Mutating a nanobody against an Ammoniphilus molybdopterin-binding domain

The surface that this nanobody covered was a patch of strands and neighbouring loops, where nonpolar side chains lay among charged ones. It belonged to an oxidoreductase molybdopterin-binding domain-containing protein from an unclassified Ammoniphilus, and the sequence used may represent just one domain. All structures and binding effects described here were predicted from computer models, not measured.

Target sequence: MDWKLCITDPSQEKRIISLEDMERWKDASVPVEDVVPGKQAEAVYLKKIFEELNIPMKNFTQAKVEAEDGFSQQVDRENLETSFLVYKQKGELLTKGFPARLYVPSAPDCLNVKSVVLIELN

Starting nanobody: DVQLVESGGGLVQPGGSLRLSCAASGDILMILSMGWYRQAPGKQRELVATISLSGSIKYADSVKGRFTISRDNAKNTVYLQMNSLRPEDTAVYYCNARVITSTVGSQDYWGQGTLVTVSS

Co-folded model of the target and the binder:
């Protein structure tokens, strides 16, 4: 499958994240065990992605996170500080939630969005 | 701008087969899904089949077991293999794609349609 995720930065420029990017940016310190049983998930912090794209978090106040079926969720910048994307489980790309699941630990009820394809920063 | 171009429609006898193709081109950053809808005269456009970025496939009940959707990601192309065609399958078949472009978020695009007529 072609793994891709799109980020629209605050200047409206669209950036495509590849699987190779995620492999370079993955972080073993992400607390995936709190949301994925078995501690065999691979994840990247959203703030790491923003850093690599040279998008300062002060340049936006929220994100609209959109799933492949069109479902969307607004997430405030403060809640994005600890948010992360899970893109692999047990060494394999996700079957449920492909390409990635967003987890927002600081939001009520441990908000998550499956099958994230687009994140628009505003 | 995104263009979807269908091909493969035509006249076929009941029980026959046709294969539709739809190629997407233009300002495409990501294709989130592609699929086929159809519209018979006097009826609403209805879903026939879709295939998503994740590879999830959905069929209308009326075509399950007879139609098969597939895709070629390198060509931004979706196919519909239609077997065991019936007169009630007669319709204009429209390609649909949900696409992220350089200027807008996800949006639906439609082809101009290809006519399939099933008649003896």

Residues are numbered sequentially along each chain, without an antibody numbering scheme. The binder met the target through its loops CDR1, CDR2 and CDR3. Each candidate carried one mutation and was compared with the running best, initially the starting nanobody.

The first candidate changed the binder's Leu53, a CDR2 residue resting against the target's Phe98, to Tyr. Predicted affinity for the target improved, and this became the running best. Tyr53 kept the Phe98 contact and added packing on the target's Pro99 and Val117. It also hydrogen bonded to the backbone of the target's Asp2 and Lys4, and made a backbone hydrogen bond with Glu68. Tyrosine probably suited this site because its ring could cover nonpolar surface while its hydroxyl reached polar backbone atoms.

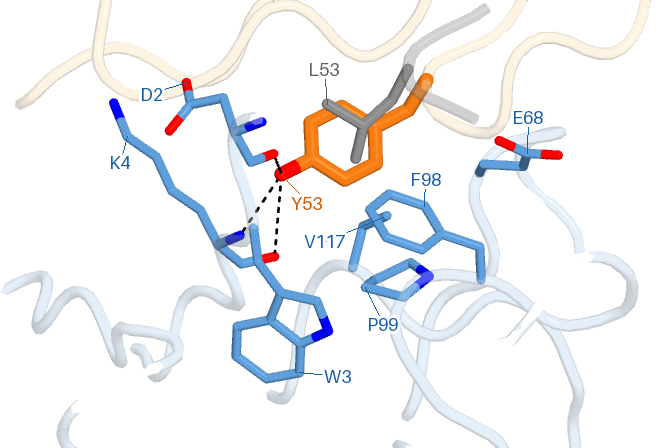
Leu53 to Tyr near the target's Asp2, Lys4, Glu68, Phe98, Pro99 and Val117, with the old side chain gray, the new one orange and target residues blue. Only one of the repeated predictions is pictured each time, with dashes for its possible hydrogen bonds; some don't hold up in repeat predictions, and the text doesn't count them.

In CDR3, the binder's Ser106 hydrogen bonded to the target's Glu66. When Ser106 to Thr was introduced, binding was predicted to stay about the same, and the mutation was not kept. Threonine made the same bond, and its extra methyl group apparently added nothing useful.

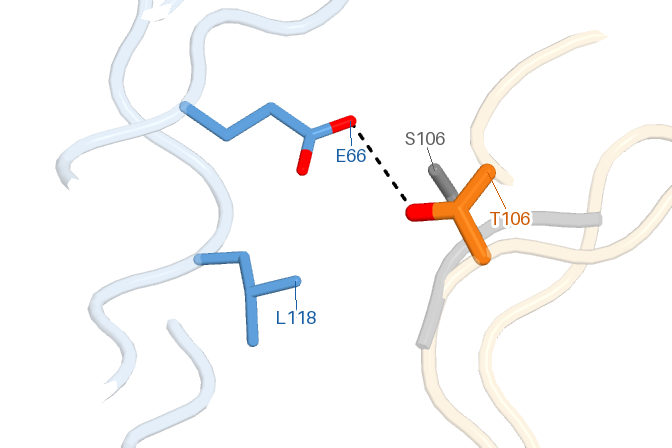
Ser106 to Thr beside the target's Glu66 and Leu118.

The binder's Ser56, in CDR2, only grazed the target's Glu68. For this binder, Ser56 to Ala was binding-neutral in the model, leaving the running best unchanged. Alanine had no consistent contact with the target, so the serine hydroxyl had probably contributed little.

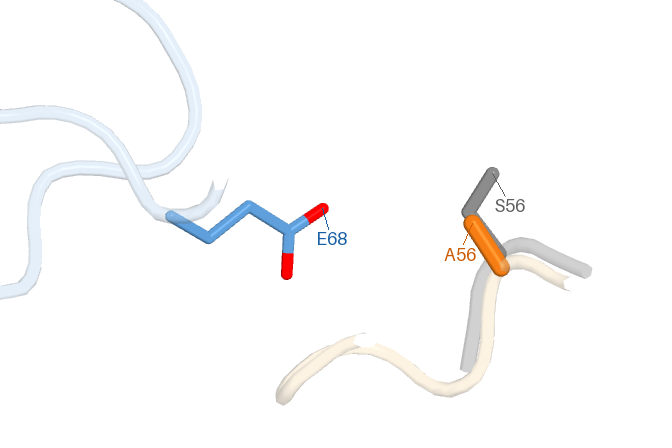
Ser56 to Ala near the target's Glu68.

The binder's Leu32, in CDR1, lay against the target's Val117. Modeling suggested that, upon mutation of Leu32 to Glu, the binder lost affinity, and the candidate was dropped. Glu32 still touched Val117 but brought its negative charge close to the target's Glu66. The binder's Met30 also lost contact with the target's Ile16, and its Arg98 lost a hydrogen bond to the backbone of Glu68. Repulsion between like charges was a likely cause, along with the cost of placing a carboxylate against a nonpolar side chain.

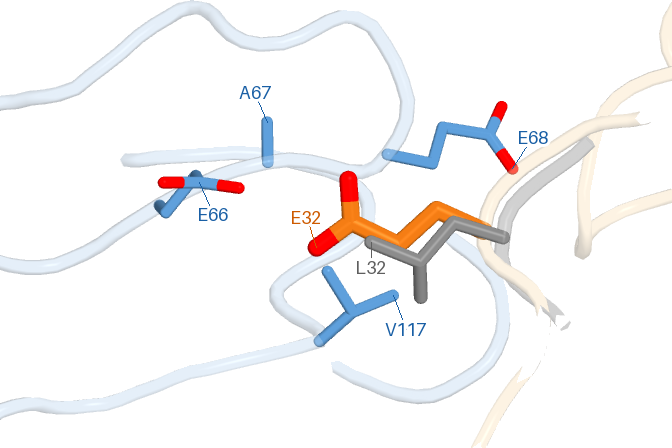
Leu32 to Glu near the target's Glu66, Glu68 and Val117.

Next came Ser52 to Gly in CDR2, where the running best's serine both hydrogen bonded to and packed against the target's Glu68. Computed affinity was maintained, and the serine stayed. Glycine hardly reached Glu68, and the binder's Met30 slipped away from the target's Leu5 and Ile16. Neither the serine's hydrogen bond nor those methionine contacts seemed essential.

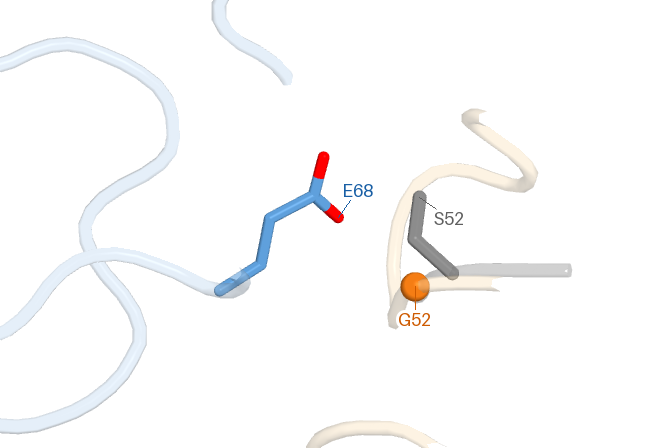
Ser52 to Gly beside the target's Glu68.

The binder's Ser102, in CDR3, made only glancing contact with the target's Lys14. With Ser102 to Asn in place, binding was expected to remain much as before, so the running best stood. Asparagine touched the lysine just as lightly, and its amide evidently found no steady partner on the target.

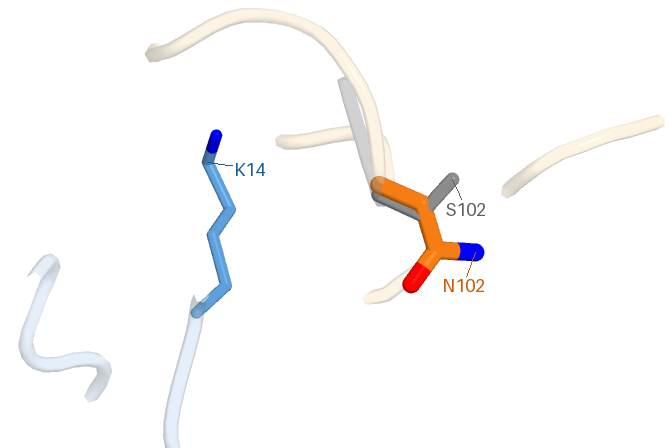
Ser102 to Asn near the target's Lys14.

Further along CDR3, the binder's Val104 made a backbone hydrogen bond with the target's Lys14. Val104 to Ile had no clear effect on predicted binding and was set aside. Isoleucine only brushed Lys14, and the hydrogen bond was gone. That bond was probably worth little, as can happen at an interface edge where water competes for the same groups.

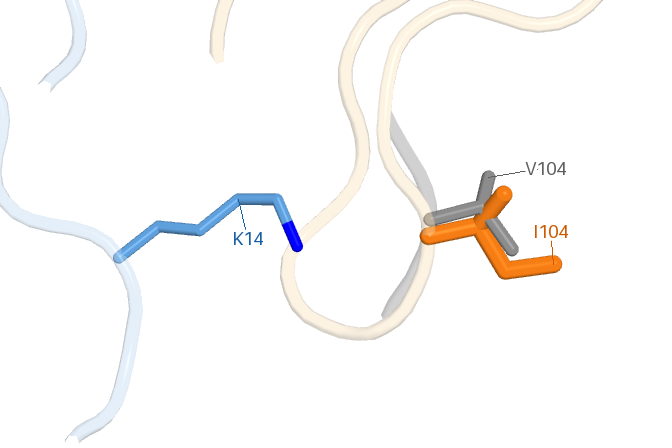
Val104 to Ile near the target's Lys14.

The binder's Thr103, also in CDR3, scarcely touched the target's Lys14. Modeling indicated that the binder retained its affinity after mutation of Thr103 to Arg, which was not carried forward. Arginine remained in marginal contact. A positive charge near a lysine might have been costly, but both side chains are flexible and could presumably keep apart.

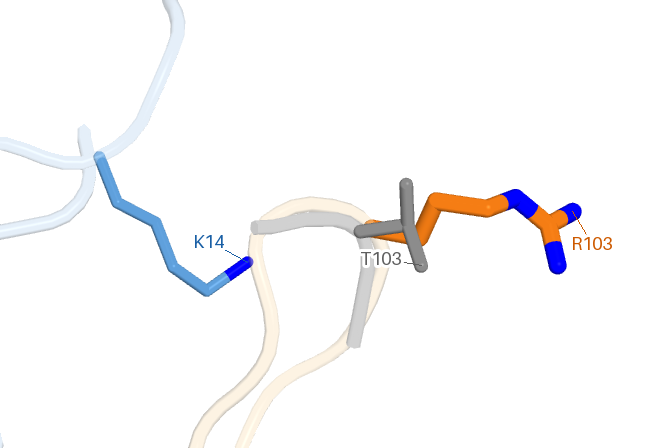
Thr103 to Arg near the target's Lys14.

Another candidate changed the binder's Ser106, the hydrogen bond partner of the target's Glu66, to Arg. Predicted affinity held steady, and the serine was retained. Arg106 formed a salt bridge with Glu66 and hydrogen bonded to the backbone of the target's Ala67 and Glu68. Meanwhile, the binder's Arg98 lost its bond to the Glu68 backbone, and its Val104 lost the bond with Lys14. The new arginine may largely have replaced existing interactions, which shows why a new salt bridge has to be weighed against changes elsewhere.

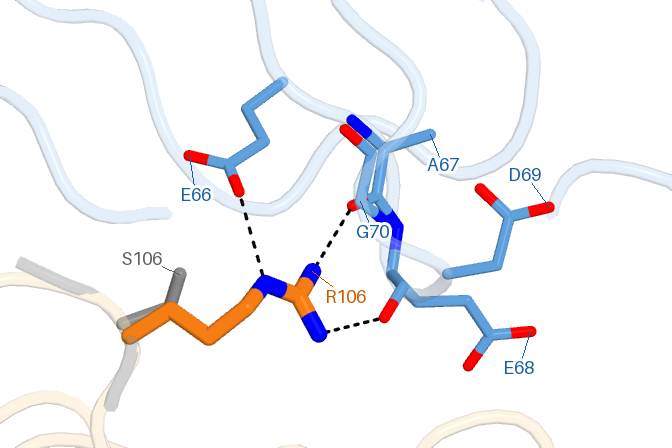
Ser106 to Arg beside the target's Glu66, Ala67 and Glu68.

The binder's Leu32, packed against the target's Val117, was then changed to Tyr. With this mutation, binding was predicted to weaken sharply, and the leucine remained. Tyr32 hydrogen bonded to the target's Glu66 and packed on Glu68 and Val117. However, the binder's Tyr53 lost its own contact with Val117, and Met30 lost the target's Leu5 and Ile16. The ring was probably too bulky here, disturbing its neighbours at a cost that a hydrogen bond could not repay.

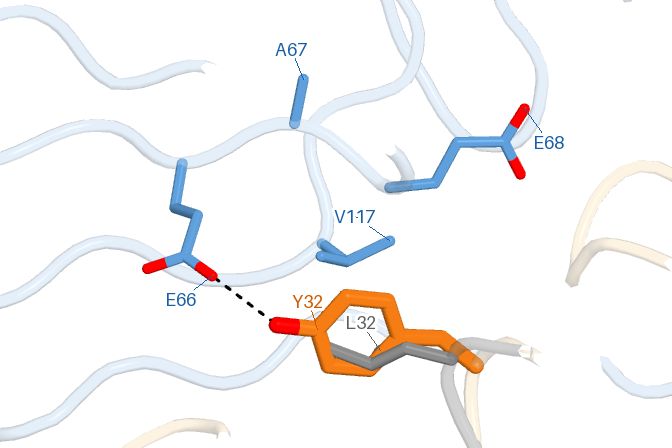
Leu32 to Tyr near the target's Glu66, Glu68 and Val117.

At the same binder position, still a leucine touching the target's Val117, the next mutation was Leu32 to Ile. It helped binding in the model and joined Tyr53 in the running best. Ile32 kept the Val117 contact and also packed against the target's Glu68. Isoleucine is the same size as leucine but branches closer to the backbone, so the gain probably came from a better fit, without the charge of glutamate or the bulk of tyrosine.

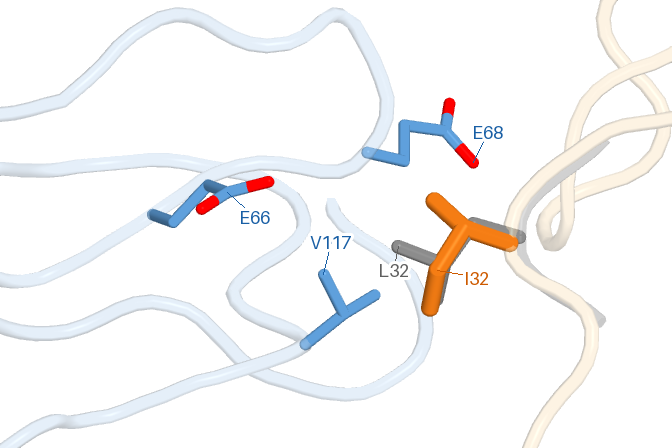
Leu32 to Ile near the target's Glu66, Glu68 and Val117.

The binder's Ile100, in CDR3, sat against the target's Cys6, Lys14 and Leu118. Modeling suggested that, upon mutation of Ile100 to Trp, the binder lost a great deal of affinity, and the candidate was discarded. Trp100 touched Cys6 and Leu118, but left Lys14 and reached Val117, while the binder's Tyr53 lost contact with that valine. As with tyrosine at position 32, a large ring seemed to have crowded the packing around Val117.

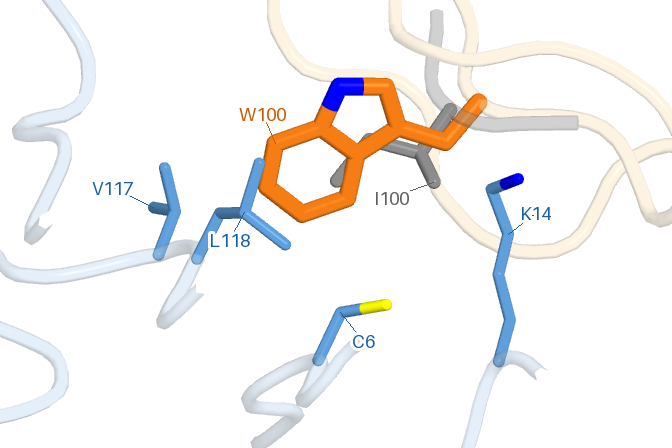
Ile100 to Trp among the target's Cys6, Lys14, Val117 and Leu118.

The following candidate changed the binder's Ser52, which packed on and hydrogen bonded to the target's Glu68, to Phe. Computed affinity improved, making this the running best, with Ile32 and Tyr53 retained. Phe52 gave up the hydrogen bond and lay against the target's Glu68 and Asp69. Even acidic residues have carbon atoms that a ring can cover. Since glycine had already shown the hydroxyl to be dispensable, the broader packing was the likely source of the gain.

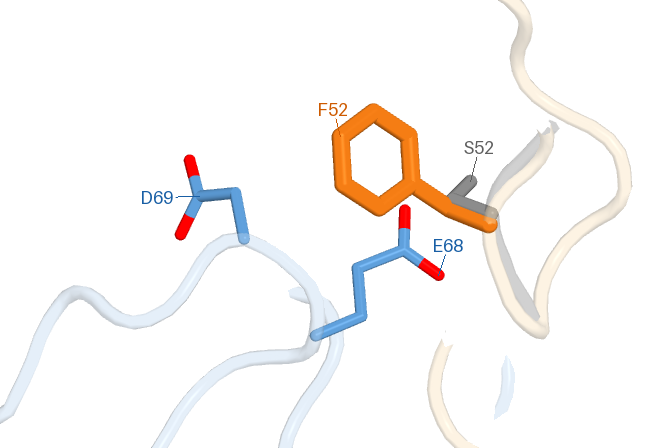
Ser52 to Phe beside the target's Glu68 and Asp69.

The binder's Tyr53 hydrogen bonded to the target's Asp2, Lys4 and Glu68 and packed on Phe98, Pro99 and Val117. When Tyr53 to Trp was introduced, binding was predicted to weaken, so the tyrosine stayed. Trp53 kept the backbone bond with Glu68 and the contacts with Phe98 and Pro99. It lost Val117, however, and merely packed against Asp2 and Lys4. The binder's Val104 regained its backbone bond with the target's Lys14, which did not make up the difference. Tyrosine's advantage over both leucine and tryptophan probably lay in its hydroxyl and its fit against Val117.

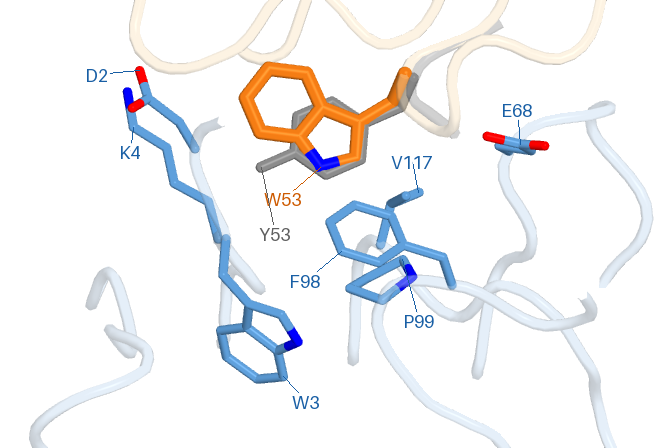
Tyr53 to Trp near the target's Asp2, Lys4, Glu68, Phe98, Pro99 and Val117.

The binder's Thr103, at the fringe of the target's Lys14, was next changed to Asp. The mutation was predicted to be binding-neutral and was not adopted. Aspartate barely met the lysine and formed no salt bridge. With neither charge making a difference, this position probably faced mostly solvent.

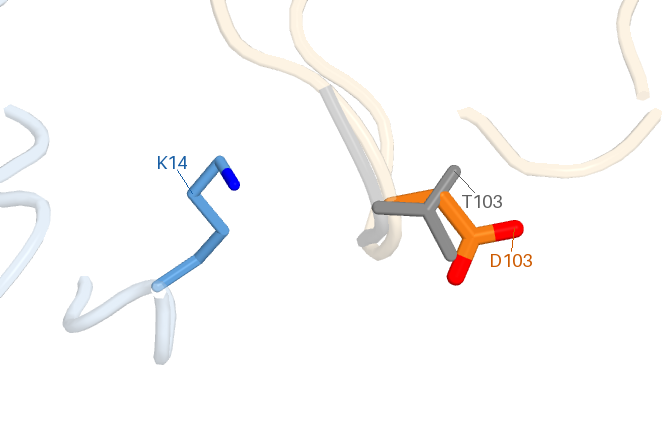
Thr103 to Asp near the target's Lys14.

The binder's Phe52 rested on the target's Glu68 and Asp69. Modeling suggested that affinity was retained upon mutation of Phe52 to Tyr, and the running best kept its phenylalanine. Tyr52 packed against the same residues, so the ring appeared to do the work, with no benefit from the added hydroxyl.

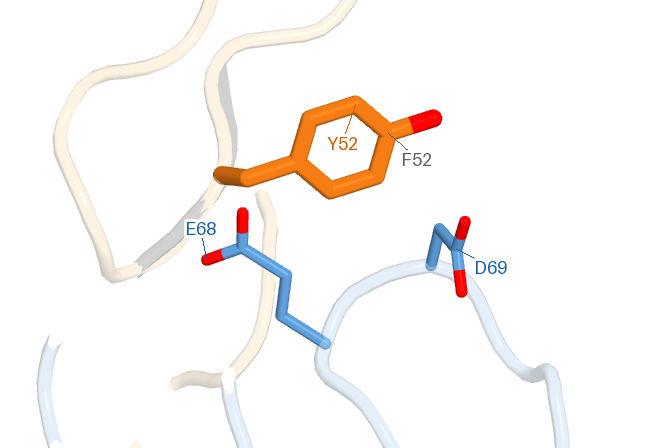
Phe52 to Tyr beside the target's Glu68 and Asp69.

The binder's Ile100, in contact with the target's Cys6, Lys14 and Leu118, was also changed to Thr. Predicted affinity was maintained, and the isoleucine was kept. Thr100 packed only on Cys6, while the binder's Leu29 gained contact with the target's Ile16, perhaps compensating. This site seemed to tolerate a smaller side chain far more readily than a much larger one.

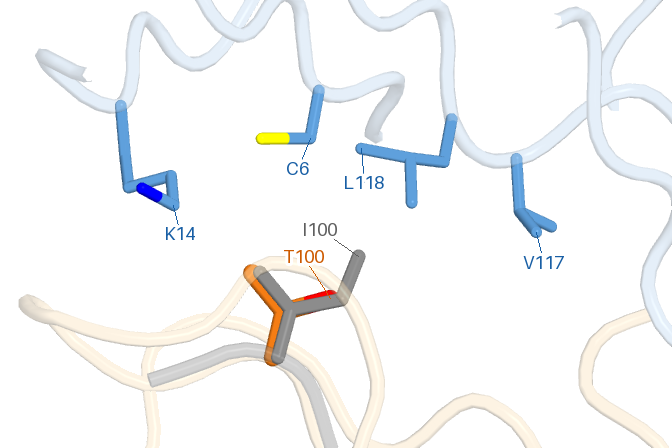
Ile100 to Thr near the target's Cys6, Lys14, Val117 and Leu118.

The best design overall therefore carried Leu32 to Ile, Ser52 to Phe and Leu53 to Tyr. It was predicted to bind far better than the starting nanobody, and its interface was modelled with confidence.

Final nanobody: DVQLVESGGGLVQPGGSLRLSCAASGDILMIISMGWYRQAPGKQRELVATIFYSGSIKYADSVKGRFTISRDNAKNTVYLQMNSLRPEDTAVYYCNARVITSTVGSQDYWGQGTLVTVSS

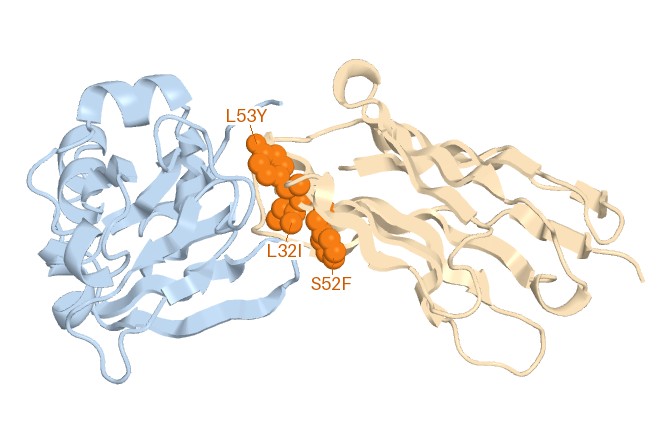
The final complex, with the target pale blue, the binder pale orange and the side chains that differ from the start as orange spheres.

For this target, the predictions favored close packing around its Val117 and its loop residues Glu68 and Asp69. In the binder, that meant tyrosine at position 53, to bridge the nonpolar Phe98, Pro99 and Val117 and the backbone of Asp2 and Lys4. It also meant isoleucine at 32 against Val117 and Glu68, and a phenylalanine or tyrosine ring at 52 over Glu68 and Asp69. Position 100 suited a modest side chain, isoleucine or threonine, against the target's Cys6. The binder's Leu29, Met30, Ser54 and Arg98 also contributed contacts, including a salt bridge from Arg98 to the target's Glu66, but were never mutated.

The predictions disfavored a negative charge at binder position 32, near the target's Glu66, as well as tyrosine at 32 and tryptophan at 53 or 100. Each of those oversized rings came with the loss of contact between position 53 and the target's Val117. Serine, threonine and arginine served about equally at binder position 106, and the mutations tried at 56 and 102 through 104 made little predicted difference.